The target is a MarR family winged helix-turn-helix transcriptional regulator from Clostridioides difficile.

Target sequence: MNSNSEEKLNDVFLQLMRIYFIRTHFYFDKLGLYHGQPQILFSLKMKDGQSQKELADKRKVKASTTTVMIKRMEKAGLVERKQDEKDQRVSRIFLTDKGLEICNKVEEFNKELERDFF

Starting nanobody (VHH), numbered sequentially along the chain: QVQLVESGGGLVQAGGSLRLSCAASGLTFDDYAMGWFRQAPGKEREFVAAITWLRSTFYADSVKGRFTISRDNSKNTQYLQMNSLKPEDTAVYYCAALGPRDPDTLEFEMYWGQGTQVTVSS

Backbone model:
Amino acid sequence: MNSNSEEKLNDVFLQLMRIYFIRTHFYFDKLGLYHGQPQILFSLKMKDGQSQKELADKRKVKASTTTVMIKRMEKAGLVERKQDEKDQRVSRIFLTDKGLEICNKVEEFNKELERDFF
Amino acid sequence: QVQLVESGGGLVQAGGSLRLSCAASGLTFDDYAMGWFRQAPGKEREFVAAITWLRSTFYADSVKGRFTISRDNSKNTQYLQMNSLKPEDTAVYYCAALGPRDPDTLEFEMYWGQGTQVTVSS
Repeated sequence: MNSNSEEKLNDVFLQLMRIYFIRTHFYFDKLGLYHGQPQILFSLKMKDGQSQKELADKRKVKASTTTVMIKRMEKAGLVERKQDEKDQRVSRIFLTDKGLEICNKVEEFNKELERDFF
Repeated sequence: QVQLVESGGGLVQAGGSLRLSCAASGLTFDDYAMGWFRQAPGKEREFVAAITWLRSTFYADSVKGRFTISRDNSKNTQYLQMNSLKPEDTAVYYCAALGPRDPDTLEFEMYWGQGTQVTVSS
């Protein structure tokens, strides 16, 4: 009884989210973003200057995965690293103007996507 | 272990307001789409509202303009602000989360809370 109701509700919710993820995935590819990079960009937009540890802890993935991702984003000019003012052993990650511009483009696309869904 | 725990349900008079909360643990909250569903006695569970990780929101027609979904990623919590409540809103409200099982794959998994009762009296 509950499984049939959950399957119907799951189908509607899943279909909505699948279309959302597929369309945003294609848009991310158009912007040249790799898997995981949009999430880091928006985390930094909400709270800039996070450490690599803070970004890794929030995402529940291996620290090495986050390190590689940050290095790629730095090479692409999306973020920059600065030494923490109070603890020189800590690197802080900041959005560049290019990184913020990408965030703004994604937000604009997201508003258009919302209109298309309802 | 993933846990979704709802709170904030209760008894309220028609026209009143309630704010539901859903605290999540055991998942990377920032990566998940969050939602609310409800089930009235003798009826099938129905979609109420959802909010994506990019904060796009979606609402069932029956609640548009009255309900507002939001999320606070610093607290791993999502909220449903329910205004202008009607007796027809009486139901058990369930928190739901949908997201990737693994950030490197597109395999999705869905989790449910235990539900919280909302009763709207006339």

All structures, and the effects of all replacements, are computed predictions rather than measurements.

## Design 1: A33E/F108W

A33E/F108W is predicted to weaken binding relative to the starting nanobody. Binder A33 in CDR1 initially has no consistent partner, while F108 in CDR3 rests against target F21. The variant cannot be placed reliably on the target, so its contacts are unknown. A new charge or a larger ring may be hard to accommodate, but the two effects cannot be separated. The starting sequence remains the running best.

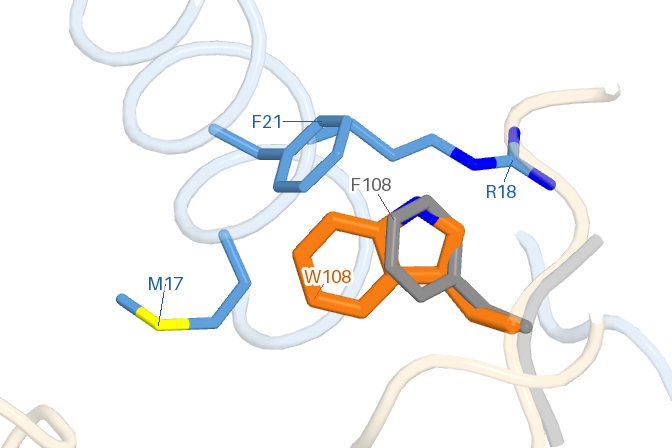
F108W near target M17, R18 and F21, with the old side chain gray, the new one orange and target residues blue. Dashes in these pictures mark polar contacts in a single prediction; a bond that most other predictions lack is treated as absent in the text.

## Design 2: R55F/M110K

R55F/M110K gives a better predicted binder and becomes the running best. Binder R55 in CDR2 only grazes target M46, and the phenylalanine makes no lasting contact. CDR3 position 110 lacks a regular partner as either methionine or lysine. Elsewhere, binder L54 gains a backbone hydrogen bond to target N110. The benefit may therefore be indirect, since contacts at the replaced positions do not explain it.

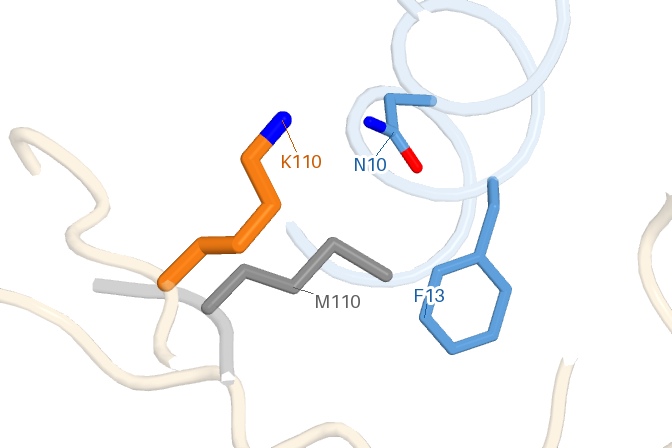
M110K with target N10 and F13.

## Design 3: D31E/L54I

With D31E/L54I, predicted binding weakens sharply. In the running best, binder D31 in CDR1 forms a hydrogen bond to target Q39 and a salt bridge to R59. Binder L54 in CDR2 nestles against target F42, V106 and N110. The variant has no dependable binding orientation. Both replacements preserve chemistry but alter geometry: glutamate carries the charge farther out, and isoleucine branches closer to the backbone. Either could spoil the fit.

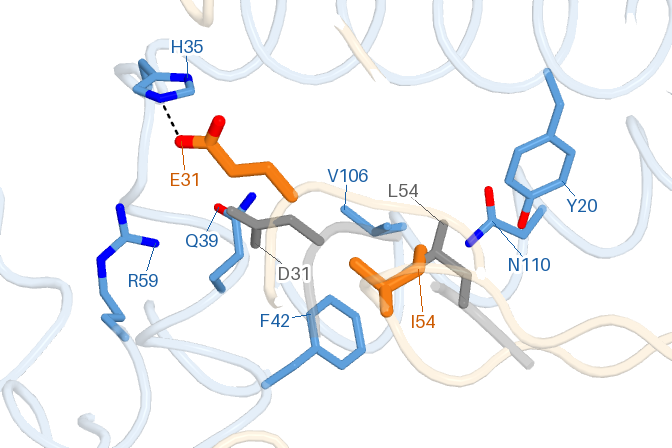
L54I and D31E with target Y20, H35, Q39, F42, R59, V106 and N110.

## Design 4: D30Q/L54T

The D30Q/L54T variant is a much poorer predicted binder than the running best. Glutamine removes the charge of binder D30, a CDR1 residue that here only brushes target Q39. Threonine puts a shorter, polar side chain where binder L54 meets target F42 and V106. Loss of hydrophobic packing is a plausible cause, although the replacements come together and the new complex is too uncertain to inspect.

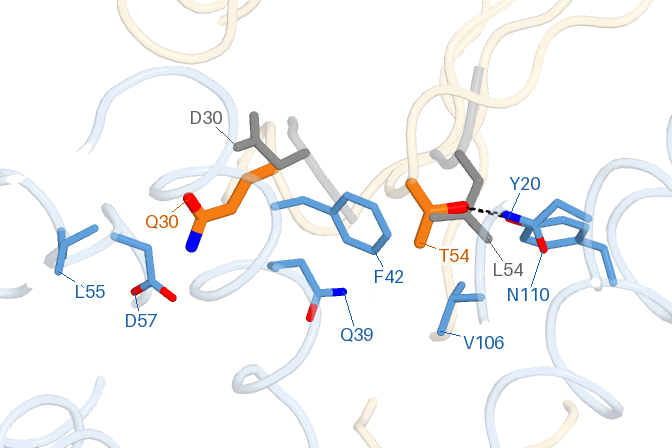
L54T and D30Q with target Y20, Q39, F42, L55, D57, V106 and N110.

## Design 5: P100L

P100L is predicted to strengthen binding and joins R55F/M110K in the running best. Both proline and leucine at this CDR3 position lie against target F21. Binder A33 moves from target M17 to F21, and binder W53 gains target F42. Binder T52 loses target M17, while binder D31 trades its hydrogen bond to target Q39 for packing. Leucine may fit the aromatic ring better, or removing proline's backbone constraint may let the loop settle.

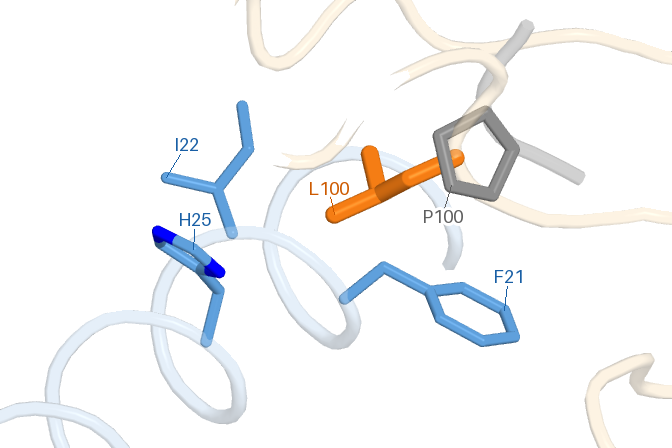
P100L beside target F21, I22 and H25.

## Design 6: L98V/L106Y

Two CDR3 replacements, L98V/L106Y, greatly weaken predicted binding. Valine keeps the contacts of binder L98 with target L14 and M17 and adds F13. Tyrosine at 106 lies on target F21 and I22, whereas leucine meets H25 and F26. The nanobody shifts, and CDR1 loses two polar links: the T28 hydrogen bond to the backbone of target K60, and the D30 salt bridge to target K58. Repacking one loop thus appears to disturb another.

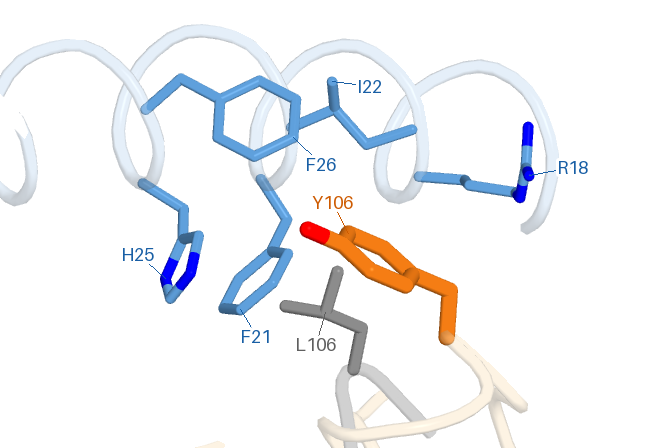
L106Y among target R18, F21, I22, H25 and F26.

## Design 7: A33S/F55G

A33S/F55G yields a far poorer predicted binder. Binder residue 33 switches from target F21 to M17, and glycine at 55 gives up a glancing contact with target M46. Hydrogen bonds form to target Y20 and Q39, but the CDR1 links to target K58 and K60 disappear. Glycine may make CDR2 too flexible, though this pair cannot show which replacement is responsible.

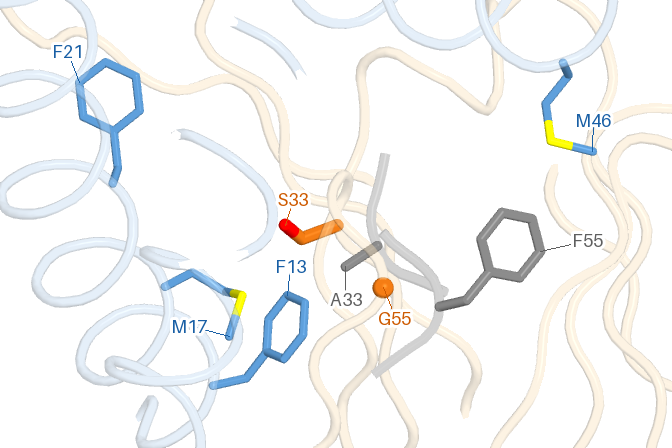
A33S and F55G with target F13, M17, F21 and M46.

## Design 8: T28S

T28S is predicted to weaken binding substantially. Binder T28 in CDR1 leans on target R59 and hydrogen-bonds to the backbone of K60, whereas serine only skims K58 and K60. Binder D30 and framework N73 also lose their bonds to target K58. Serine keeps the hydroxyl but lacks threonine's methyl group, which suggests that this small piece of packing helps position CDR1 against the target loop.

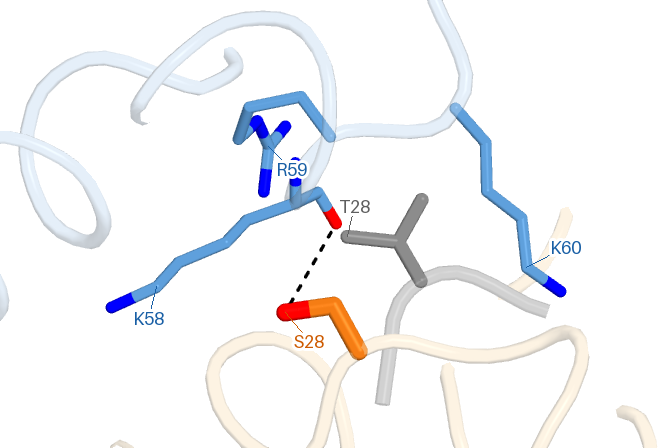
T28S beside target K58, R59 and K60.

## Design 9: L100I/F108W

Predicted binding is much weaker after L100I/F108W. Isoleucine at binder position 100 still touches target F21. Tryptophan at 108 retains the phenylalanine's partners, target M17, R18 and F21, and adds L14. However, binder D30 and N73 again lose their bonds to target K58. The local contacts do not explain the decline; the altered shape of CDR3 may carry a cost elsewhere in the interface.

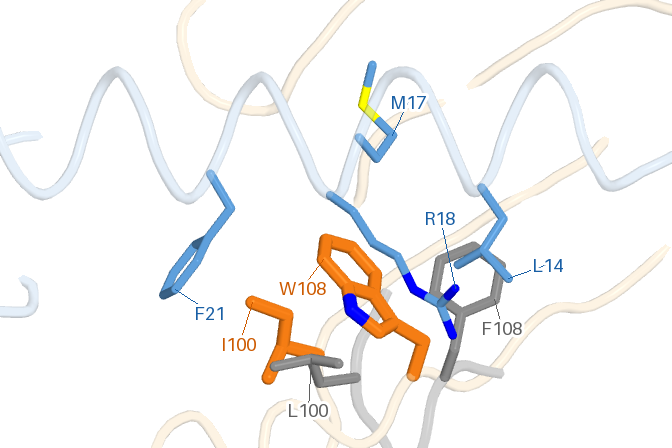
F108W and L100I with target L14, M17, R18 and F21, the old binder superimposed on the new pose.

## Design 10: T52L/F58L

T52L/F58L, both in CDR2, makes the nanobody a far poorer predicted binder. In the running best, binder T52 sits against target Y20, and binder F58 against target F13 and F118. No trustworthy arrangement emerges for the variant. Leucine adds bulk and removes a hydroxyl at 52, and it removes a flat ring from aromatic neighbors at 58. Crowding, lost packing or both could be at work.

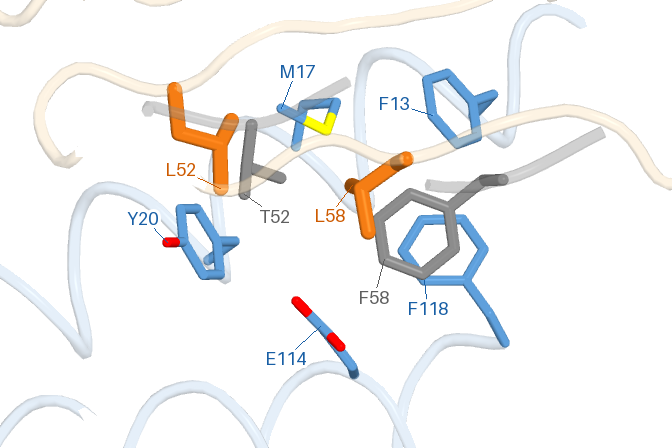
F58L and T52L with target F13, M17, Y20, E114 and F118.

## Design 11: G26N

G26N leaves predicted binding essentially unchanged. Glycine and asparagine at this CDR1 position both make only marginal contact with target K60. The site seems to lie at the rim of the interface, where a small polar side chain has room but little to do. The replacement is not carried forward.

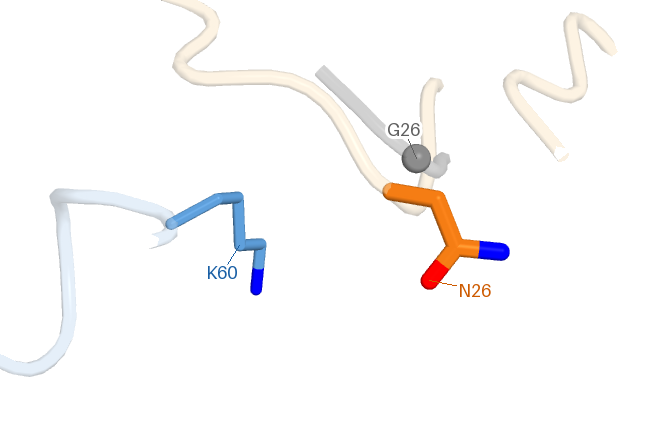
G26N near target K60.

## Design 12: T28I/L106I

T28I/L106I is expected to weaken binding considerably. Isoleucine at binder position 28 touches target R59 and K60 but has no hydroxyl to bond with the K60 backbone. Binder residue 106 leaves target H25 and F26 for R18, F21 and I22, gaining a backbone hydrogen bond to R18. The nanobody also moves, and its W53 loses target F28. The missing CDR1 hydrogen bond may contribute, as with T28S, but its effect is not isolated.

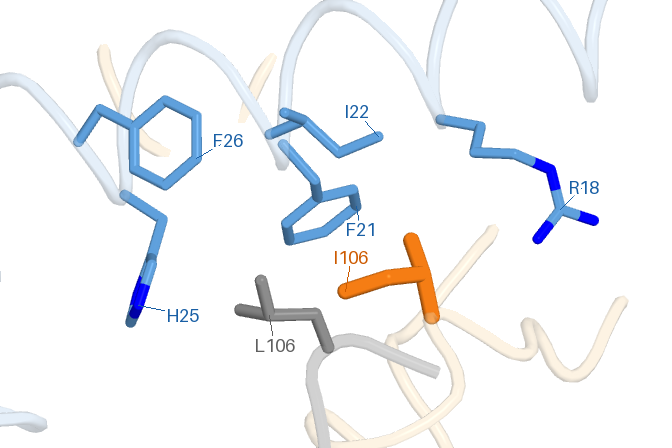
L106I among target R18, F21, I22, H25 and F26.

## Design 13: L106H/F108H

The L106H/F108H variant is a much poorer predicted binder. Binder residue 106 exchanges target H25 and F26 for I22. Binder residue 108 keeps target R18 but loses M17 and F21, and the bonds from binder D30 and N73 to target K58 also go. Histidine is more polar than either original residue and probably covers this largely hydrophobic helix face less well.

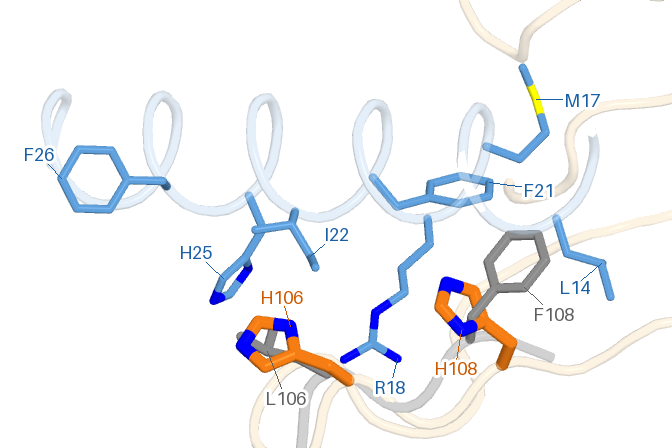
F108H and L106H with target L14, M17, R18, F21, I22, H25 and F26.

## Design 14: P103K/K110M

P103K/K110M markedly weakens predicted binding. Binder P103 in CDR3 contacts target H35 and makes a backbone hydrogen bond to H25; lysine holds neither. Restoring methionine at binder position 110 adds target F13 to the existing L14 contact. Meanwhile, binder T28 and D30 lose their links to the target's K58–K60 loop. Proline may support a useful CDR3 shape, although reversing M110K could also matter.

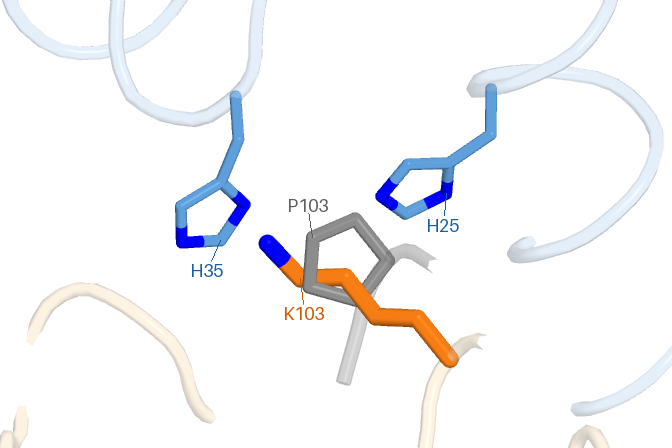
P103K near target H25 and H35.

## Design 15: G99V

With G99V alone, the nanobody is a far poorer predicted binder. Binder G99 in CDR3 scarcely reaches target F21, and valine finds no stable partner. The nanobody nevertheless changes position, losing the contacts of T28 with target R59 and K60 and the salt bridge from D30 to target K58. Glycine probably permits a backbone conformation or a close approach that branched valine cannot.

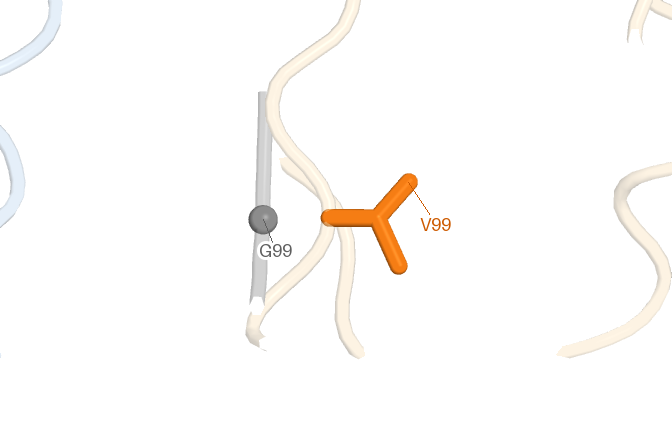
G99V with the old binder superimposed on the new pose and no target residue near enough to draw.

## Design 16: D31V/L98F

D31V/L98F makes little difference to predicted binding, and the running best stands. Valine at binder position 31 gives up the salt bridge to target R59 and lies against H35 and Q39. Phenylalanine at 98 keeps leucine's partners, target L14 and M17. Binder D30 switches its salt bridge from target K58 to R59, so a neighboring acid may cover for the missing one. The two replacements could also have offsetting effects.

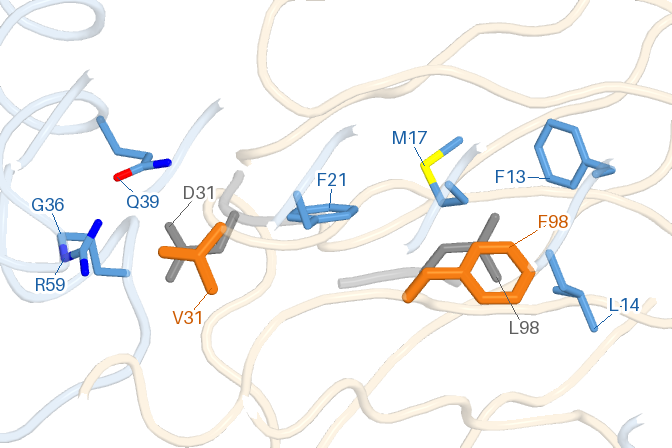
D31V and L98F with target F13, L14, M17, F21, G36, Q39 and R59.

## Design 17: L54V

L54V is predicted to weaken binding severely. Binder L54 fits against target F42 and N110, whereas the valine variant has no well-defined placement. This single replacement helps interpret designs 3 and 4. Isoleucine, threonine and valine all branch at the first side-chain carbon, and all accompany a large decline. The site seems to need leucine's shape and reach as well as hydrophobicity.

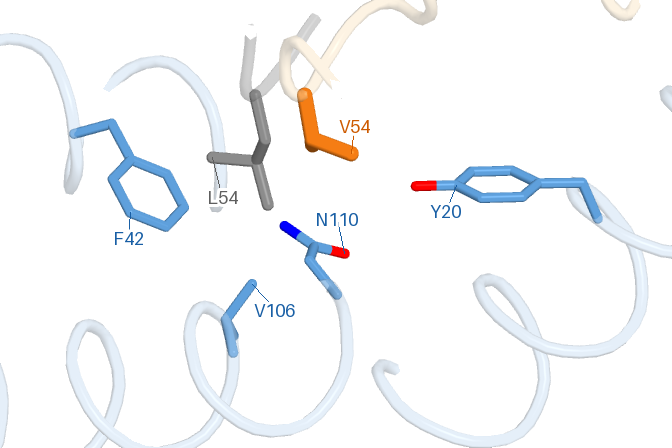
L54V with target Y20, F42, V106 and N110.

## Design 18: A33S/S56A

A33S/S56A produces a better predicted binder, and both replacements enter the running best. Binder residue 33 moves from target F21 to F13 and M17. In CDR2, S56 hydrogen-bonds to target N110 and E114, while alanine instead packs against target Y20 and N110. As the nanobody shifts, D31 takes over from T28 in bonding to the backbone of target K60, and framework F47 leaves target F13 for V12 and F118.

Hydrogen bonds must compete with water, so trading them for a closer nonpolar fit can pay. A33S also appears in the much poorer design 7, which suggests that the accompanying replacement matters, but neither is tested alone.

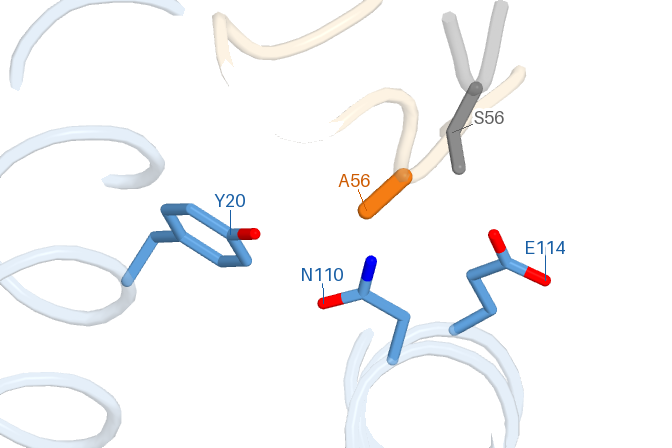
S56A beside target Y20, N110 and E114.

## Design 19: F55T/P103G

F55T/P103G greatly weakens predicted binding. Binder F55 now rests on target F42, whereas threonine merely brushes target E114. Binder position 103 has only a faint contact either way, with target F21 as proline and H35 as glycine. Binder D31, S33 and F47 lose their new links to target K60, F13 and F118, respectively. Lost aromatic packing and a looser CDR3 are both plausible causes, and neither replacement is kept.

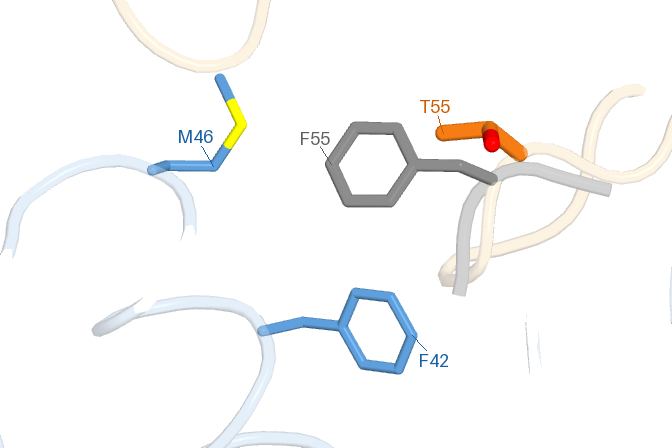
F55T near target F42 and M46.

## What the predictions favor

The best overall is design 18, a far better predicted binder than the start, carrying A33S/R55F/S56A/P100L/M110K.

Final sequence: QVQLVESGGGLVQAGGSLRLSCAASGLTFDDYSMGWFRQAPGKEREFVAAITWLFATFYADSVKGRFTISRDNSKNTQYLQMNSLKPEDTAVYYCAALGLRDPDTLEFEKYWGQGTQVTVSS

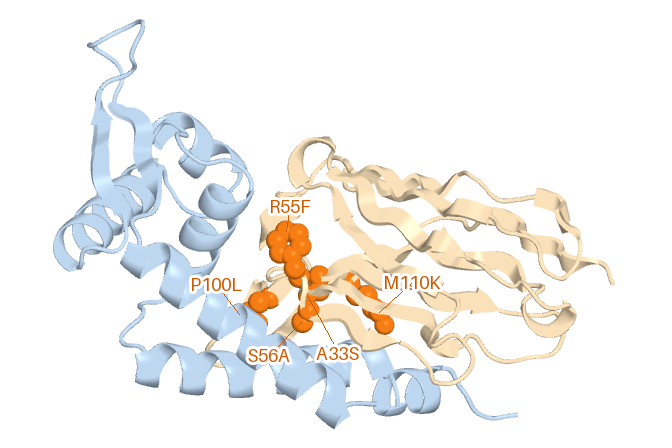
The final complex, with the target pale blue, the binder pale orange and side chains that differ from the start as orange spheres.

The predictions favor broad hydrophobic coverage of the target's helices. In CDR2, W53 meets target Y20, F21 and Q39, and binder L54 fits among target F28, P38, Q39 and F42. Binder F55 also covers target F42, while binder F58 spans a patch that includes target Y20, L113, F117 and F118. In CDR3, L98, L100, L106 and F108 line the target helix from F13 to I22. Small side chains suit the binder positions between these larger ones: serine at 33, alanine at 56, and threonine at 52, which hydrogen-bonds to target Y20.

The target's basic K58–K60 loop favors acidic partners, supplied by binder D30, D31 and E109, with threonine at binder position 28. Elsewhere, binder K110 pairs with target D11. There is some latitude in the binder at position 26, and at 31 and 98 when changed together.

The clearest replacements to avoid are those tested alone: serine at 28, and valine at 54 or 99. Paired replacements argue more tentatively against other beta-branched residues at 54, histidines at 106 and 108, and removing the rings of binder F55, F58 or P103. Above all, the predictions favor side-chain shapes that let the nanobody cover the hydrophobic helices while CDR1 keeps hold of the basic loop.